# Tuning a minibinder against a chromosome segregation ATPase

The target was a Burkholderiales chromosome segregation ATPase, possibly just one domain of it: MPQAQNASNSTALEHALDKNEAIQEAVGQSAAELCVVNAVLTQEVPAHLQTGEVALAIERTEELENRIQNSADELAQVNLALKEEIILRADLERQLASAQAALEQTPGHLKAKDRPGQGAAAR

We began with this 69-residue minibinder: SNVLDTLEDLIDAKEEQVEIIERAIEKRIEDGDDDPDSDDELRPLLRALDIVEAFLDRLEERFEELAAA

Structure prediction before any mutation:
Amino acid sequence: MPQAQNASNSTALEHALDKNEAIQEAVGQSAAELCVVNAVLTQEVPAHLQTGEVALAIERTEELENRIQNSADELAQVNLALKEEIILRADLERQLASAQAALEQTPGHLKAKDRPGQGAAAR
Amino acid sequence: SNVLDTLEDLIDAKEEQVEIIERAIEKRIEDGDDDPDSDDELRPLLRALDIVEAFLDRLEERFEELAAA
């Protein structure tokens, strides 16, 4: 039954979107906090102490800033695609229901005529 | 997920950063600075440690919440 399967798929997509939106919020908060933490560390630690291991740790953290921001951007794109797919599926389900209703209002039901090969061979 | 891997790497990086700051603090105390209150460079390191540890705690909480979902 396509309608029941489509409804189940739409629920699964909505569940995935809900999870991804929660993840996107957590990632965005972590990215913003990391940016603040890195700025505070740079300002609070005296420049002459930012050598050796401390300097390397700061550089590594800046790389992770880029990774987490890229993850946030990728999640935003995935969430947009999920929203678009949910809208598309709902619209197609509506169009299918309308087409099925219109077909049921057609006299004769046309099932035998819907197979042109059978109709052509009979003629 | 890629997000959980990134958070885990960030947690690992911050744990390493805590260890580096702790070693810097211990070295300044050990190298004959018997009055920590008079060491102008010790206080910024102690503050940096507090900041990173608080952030690490929040990261770990978020990681656990996302991994359980």

The site was largely helical. It offered nonpolar side chains, including target Ile23, Leu34, Val37, Leu41, Leu49 and Leu64, interspersed with charged ones such as Glu33, Glu44, Glu53 and Arg67. The binder laid two helices against it.

Every structure and binding effect here was computed, not measured. Each mutant was built on, and compared with, the best design so far, which we'll call the template.

## D5G/Q17M/L45F

Carrying D5G/Q17M/L45F, the modelled complex appeared less stable than the template. Binder Met17 settled against target Val37 and Thr61, while Phe45 traded the leucine's contact with target Leu49 for Val45 and Val54. The pose shifted, and binder Thr6 left target Arg67 and Ile68. Glycine at position 5 may also have weakened the helix, but we couldn't separate these effects.

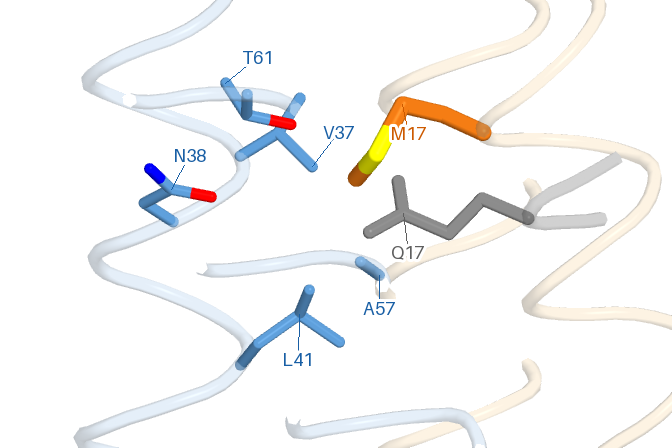
Q17M near target Val37, Leu41 and Thr61, with the old side chain gray, the new one orange and target residues blue. Dashes in these pictures mark polar contacts in a single prediction; a bond that most other predictions lack is treated as absent in the text.

## V3Q/L66V

With V3Q/L66V introduced, predicted affinity fell. Binder Val3 had nestled among target Ile23, Val27 and Leu75, and the glutamine lost Val27. Binder Val66 kept target Ile23 and added Ala22. A polar amide in a greasy patch was a plausible culprit, though it wasn't tested alone.

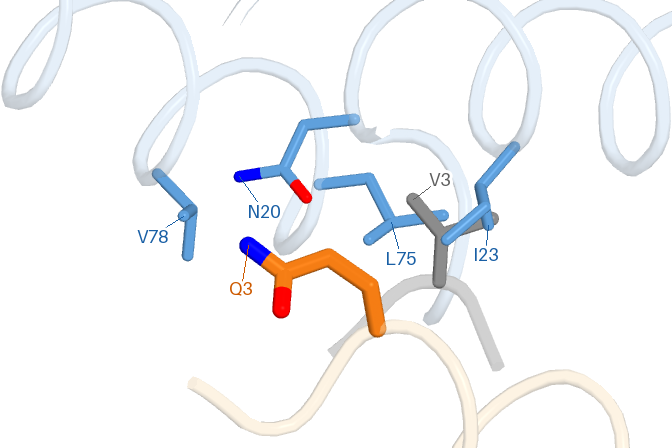
V3Q near target Ile23, Leu75 and Val78, with the old binder laid onto the new pose.

## E16F/F55W

When it came to E16F/F55W, predicted binding got much worse, with no reliable placement of the binder. Binder Glu16 had formed a salt bridge with target Arg60, which phenylalanine cannot do. Binder Phe55 had rested on target Glu33, Leu34 and Val37, where tryptophan may have been too bulky.

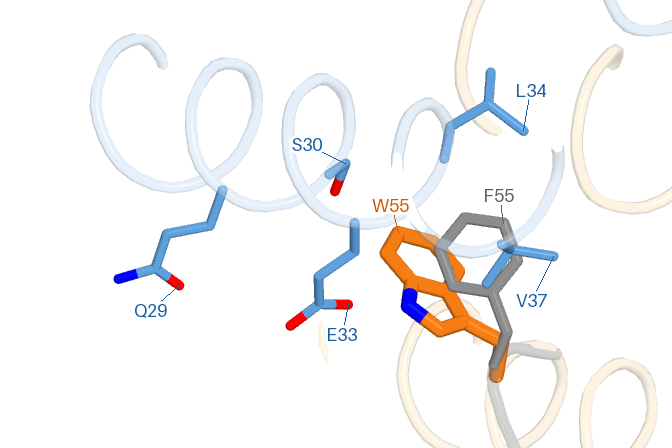
F55W laid onto the template's pose, near target Glu33, Leu34 and Val37.

## A48V

With A48V, the modelled association seemed to hold. Binder Ala48 had only grazed target Leu41 and Val45, whereas valine pressed against both and reached Glu44. So there was room for a larger side chain, but filling it brought no clear benefit, and the template kept alanine.

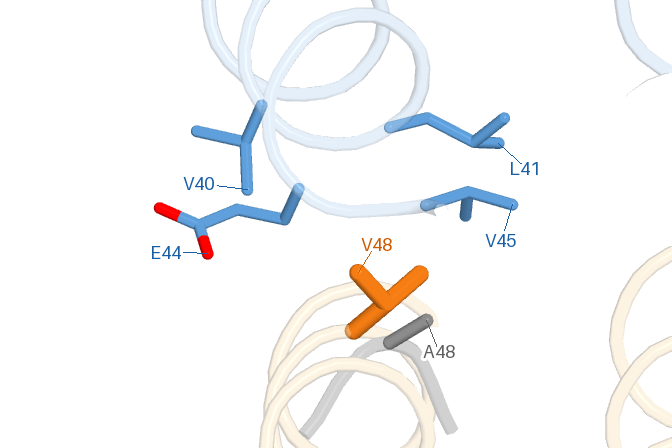
A48V beside target Val40, Leu41, Glu44 and Val45.

## K14Y/R23Y

Carrying K14Y/R23Y, the complex appeared far less stable in the prediction, which gave no trustworthy pose. Binder Lys14 had hydrogen-bonded to target Thr61, and binder Arg23 had paired with target Glu53. Both flexible, positive side chains became neutral rings, perhaps a poor exchange against this acidic target.

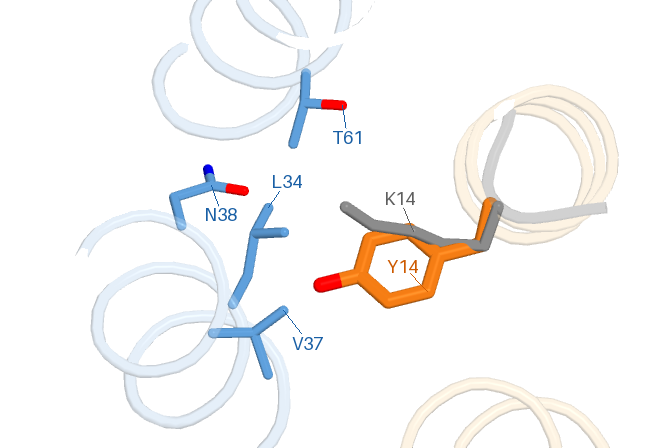
K14Y laid onto the template's pose, near target Leu34, Val37, Asn38 and Thr61.

## R23T/A48G

With R23T/A48G introduced, predicted affinity fell sharply, and the pose was again uncertain. Threonine couldn't replace binder Arg23's salt bridge to target Glu53. Glycine removed the binder's methyl group near target Leu41 and Val45 and probably loosened the second helix. Both mutants lacking Arg23 fared badly, but each carried another change.

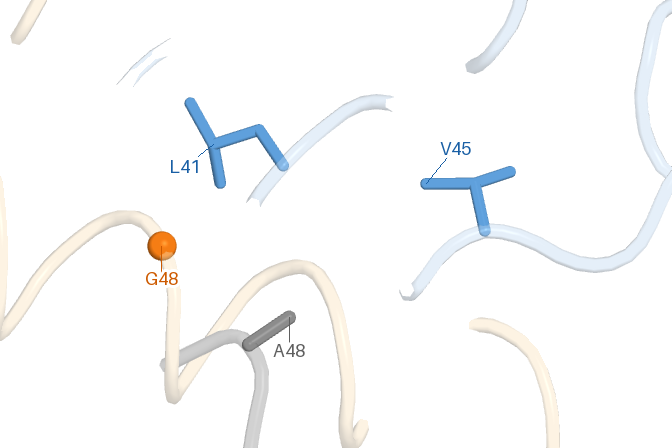
A48G beside target Leu41 and Val45.

## A13Q/R62N

As for A13Q/R62N, predicted binding got better, and this mutant became the template. Binder Gln13 lay against target Leu64, which alanine had hardly reached. Binder Asn62 gave up the arginine's contact with target Gln29 and salt bridge to Glu33, but kept a hydrogen bond to Ser30 and met Ala26.

Elsewhere, binder Lys14 and Gln17 gained hydrogen bonds to target Asn38 and the Ala57 backbone, while binder Glu16 lost target Arg60. A snugger fit may have outweighed the lost charge pairs, though neither change could claim sole credit.

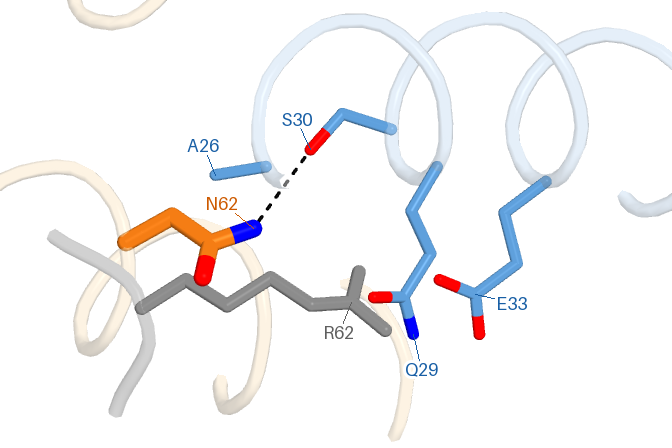
R62N beside target Ala26, Gln29, Ser30 and Glu33.

## I20K

With I20K, the modelled association seemed to improve, so lysine was carried forward. Binder Ile20 had touched target Glu53 and Ala57, and lysine kept only Ala57. Binder Leu45 and Leu66 picked up target Val54 and Ala26, but the salt bridge from binder Arg23 disappeared. These contacts didn't readily explain the gain.

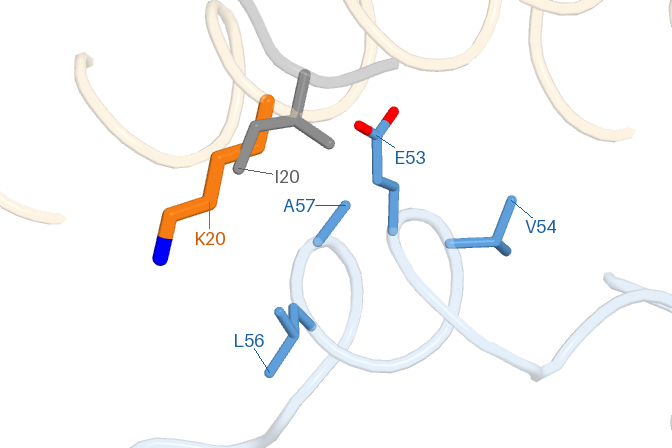
I20K beside target Glu53, Val54, Leu56 and Ala57.

## K20V/A48V/L66V

Carrying K20V/A48V/L66V, the modelled complex appeared more stable, and all three changes entered the template. Binder Val20 covered target Glu53, Val54 and Ala57, where lysine had met only the last. Binder Val48 again fitted against target Leu41, Glu44 and Val45, while Val66 kept target Ile23 and released Ala26.

Remember that A48V alone had been neutral, and L66V had been part of a weaker mutant. That made position 20 a tempting explanation, but the background had changed too.

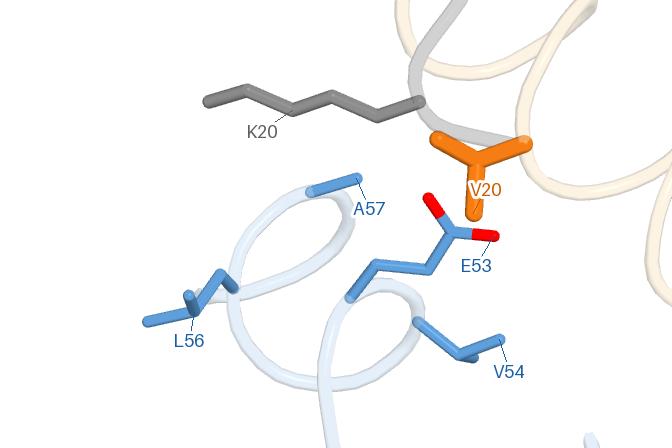
K20V beside target Glu53, Val54, Leu56 and Ala57.

## L45F

With L45F introduced, predicted affinity fell steeply. Binder Leu45 had sat against target Val45 and Leu49; phenylalanine left Leu49 for Leu41. The pose shifted, and binder Val20, Glu41 and Ile51 lost their packing with target Val54, His48 and Val40, respectively. The ring apparently didn't fit, which may also help explain our first mutant.

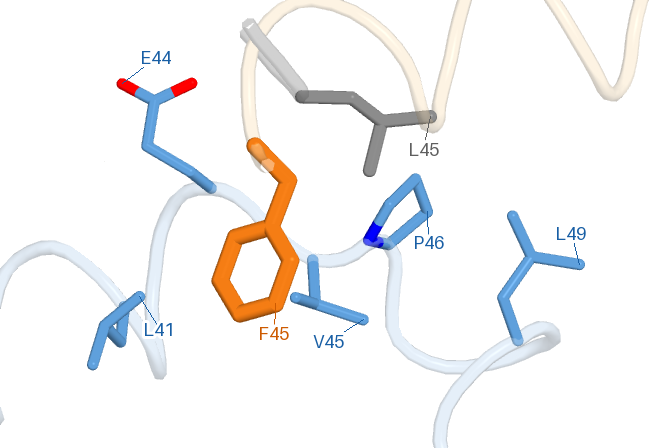
L45F among target Leu41, Val45, Pro46 and Leu49.

## D5M/R28T/V52H

When it came to D5M/R28T/V52H, predicted binding got worse. Binder Met5, like the aspartate, only brushed target Arg67, and Thr28 scarcely reached target Leu49. Binder His52 kept the valine's contact with target Leu41 and added Val37, but binder Leu10 and Val20 lost target Ile68 and Ala57. Perhaps a polar ring suited that hydrophobic spot poorly, although the other changes could have contributed.

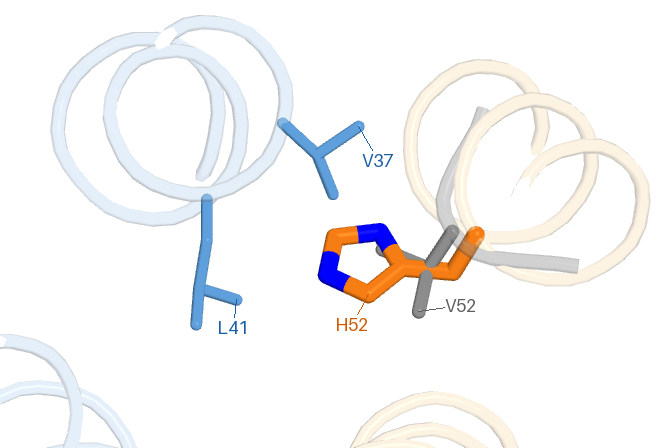
V52H beside target Val37 and Leu41.

## E16W/I51R/A54D

With E16W/I51R/A54D, the modelled association seemed to hold, and the template stayed. Binder Trp16 reached target Leu56 and Ala57, where the glutamate no longer had a steady partner. Binder Arg51 leaned on target Val40 as isoleucine had, presumably through its hydrocarbon stem. Binder position 54 made no lasting contact either way.

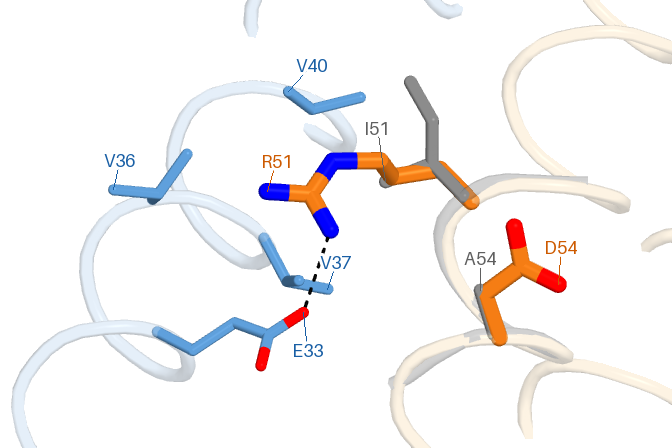
I51R and A54D near target Glu33, Val36, Val37 and Val40.

## D9E

Carrying D9E, the modelled complex appeared about as stable as the template, which kept aspartate. Either acid at binder position 9 formed a salt bridge with target Arg67, whose flexibility probably accommodated the extra methylene.

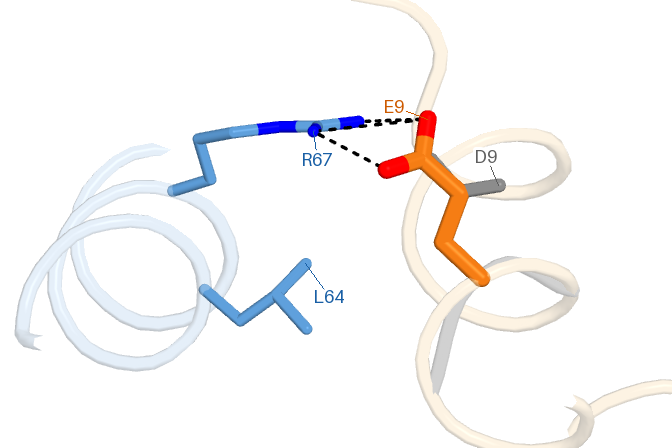
D9E beside target Leu64 and Arg67.

## L45Q

With L45Q introduced, predicted affinity dropped a long way, and no dependable pose emerged. Glutamine is near leucine in size, but it offered a polar amide where binder Leu45 had met target Val45 and Leu49. Together with the phenylalanine result, this suggested that both shape and hydrophobicity mattered here.

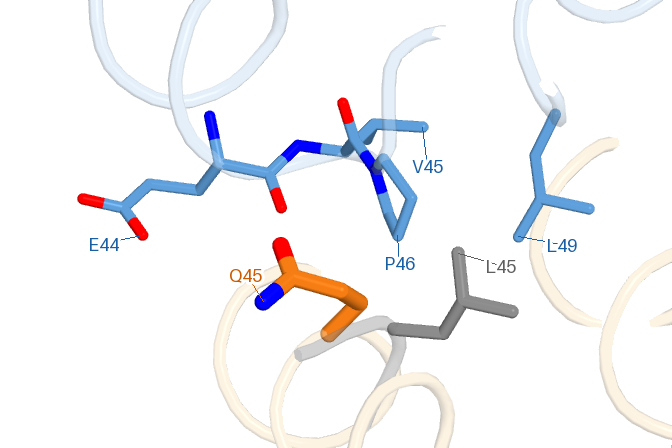
L45Q laid onto the template's pose, near target Val45, Pro46 and Leu49.

## E16W/E41D

As for E16W/E41D, predicted binding stayed about where it was, and neither change was kept. Binder Trp16 again found target Leu56 and Ala57. Binder Asp41 preserved the glutamate's hydrogen bond to target His48 and contact with Pro46, while its other packing moved from His48 to Leu49. Once more, added contact didn't translate into a gain.

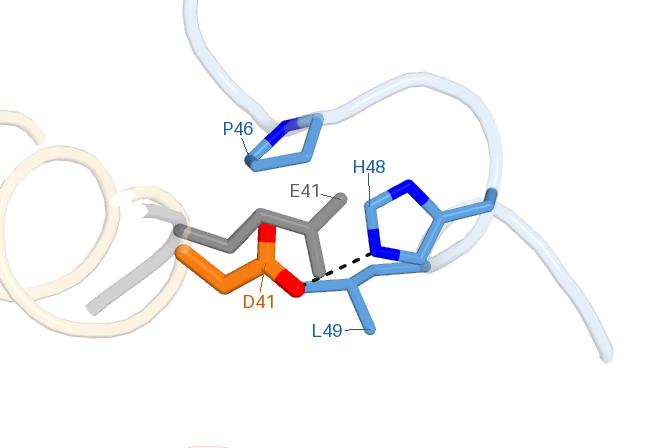
E41D beside target Pro46, His48 and Leu49.

## L59F

With L59F, the modelled association seemed to deteriorate severely, leaving no convincing pose. Binder Leu59 had merely skimmed target Ser30, so lost contacts explained little. The ring may have crowded the target or disturbed the binder's own packing.

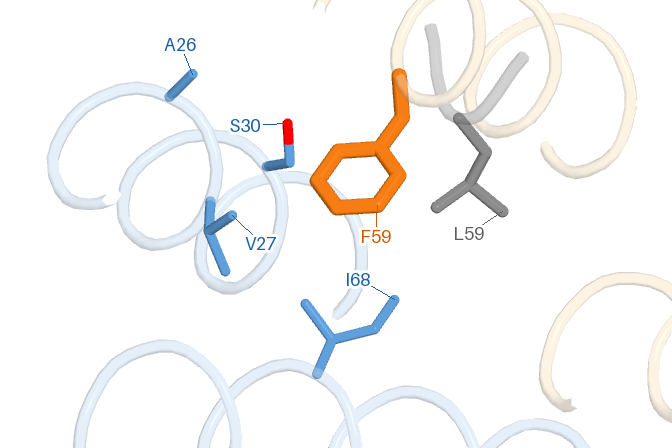
L59F near target Ala26, Val27, Ser30 and Ile68.

## What this target wanted

The best design carried A13Q/I20V/A48V/R62N/L66V. It was predicted to bind far better than the start, through a confidently modelled interface.

Its sequence was: SNVLDTLEDLIDQKEEQVEVIERAIEKRIEDGDDDPDSDDELRPLLRVLDIVEAFLDRLEENFEEVAAA

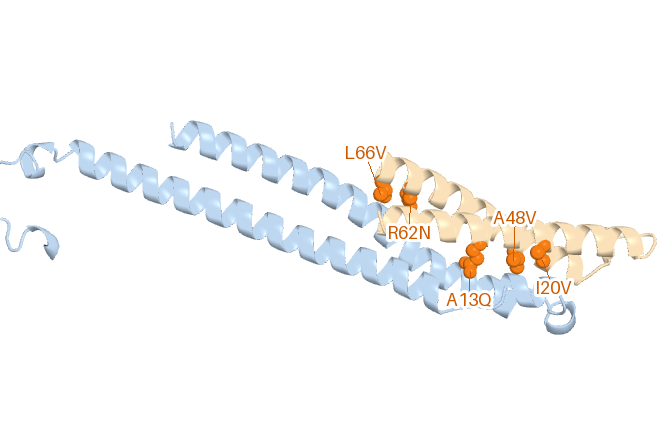
The final complex, with the target pale blue, the binder pale orange and side chains that differ from the start as orange spheres.

The predictions favored a hydrophobic strip of modestly sized side chains. Binder Leu10 met target Leu34, Leu64 and Ile68; Val20 met Val54 and Ala57; Val48 and Val52 met Leu41; and Phe55 met Leu34 and Val37. The clearest preference was for binder Leu45, against target Val45 and Leu49.

Around that strip, they favored matched polar groups. Acids at binder positions 9 and 41 faced target Arg67 and His48, with either length tolerated. Binder Arg23, Arg47 and Arg58 paired with target Glu53, Glu44 and Glu33, and Lys14 bonded to Asn38. The amides of binder Gln13 and Asn62, which arrived together, fitted against target Leu64 and Ser30.

The predictions argued against phenylalanine at binder positions 45 and 59 and glutamine at 45. More tentatively, they discouraged helical glycines, polar residues at 3 and 52, tryptophan at 55, and removing Arg23.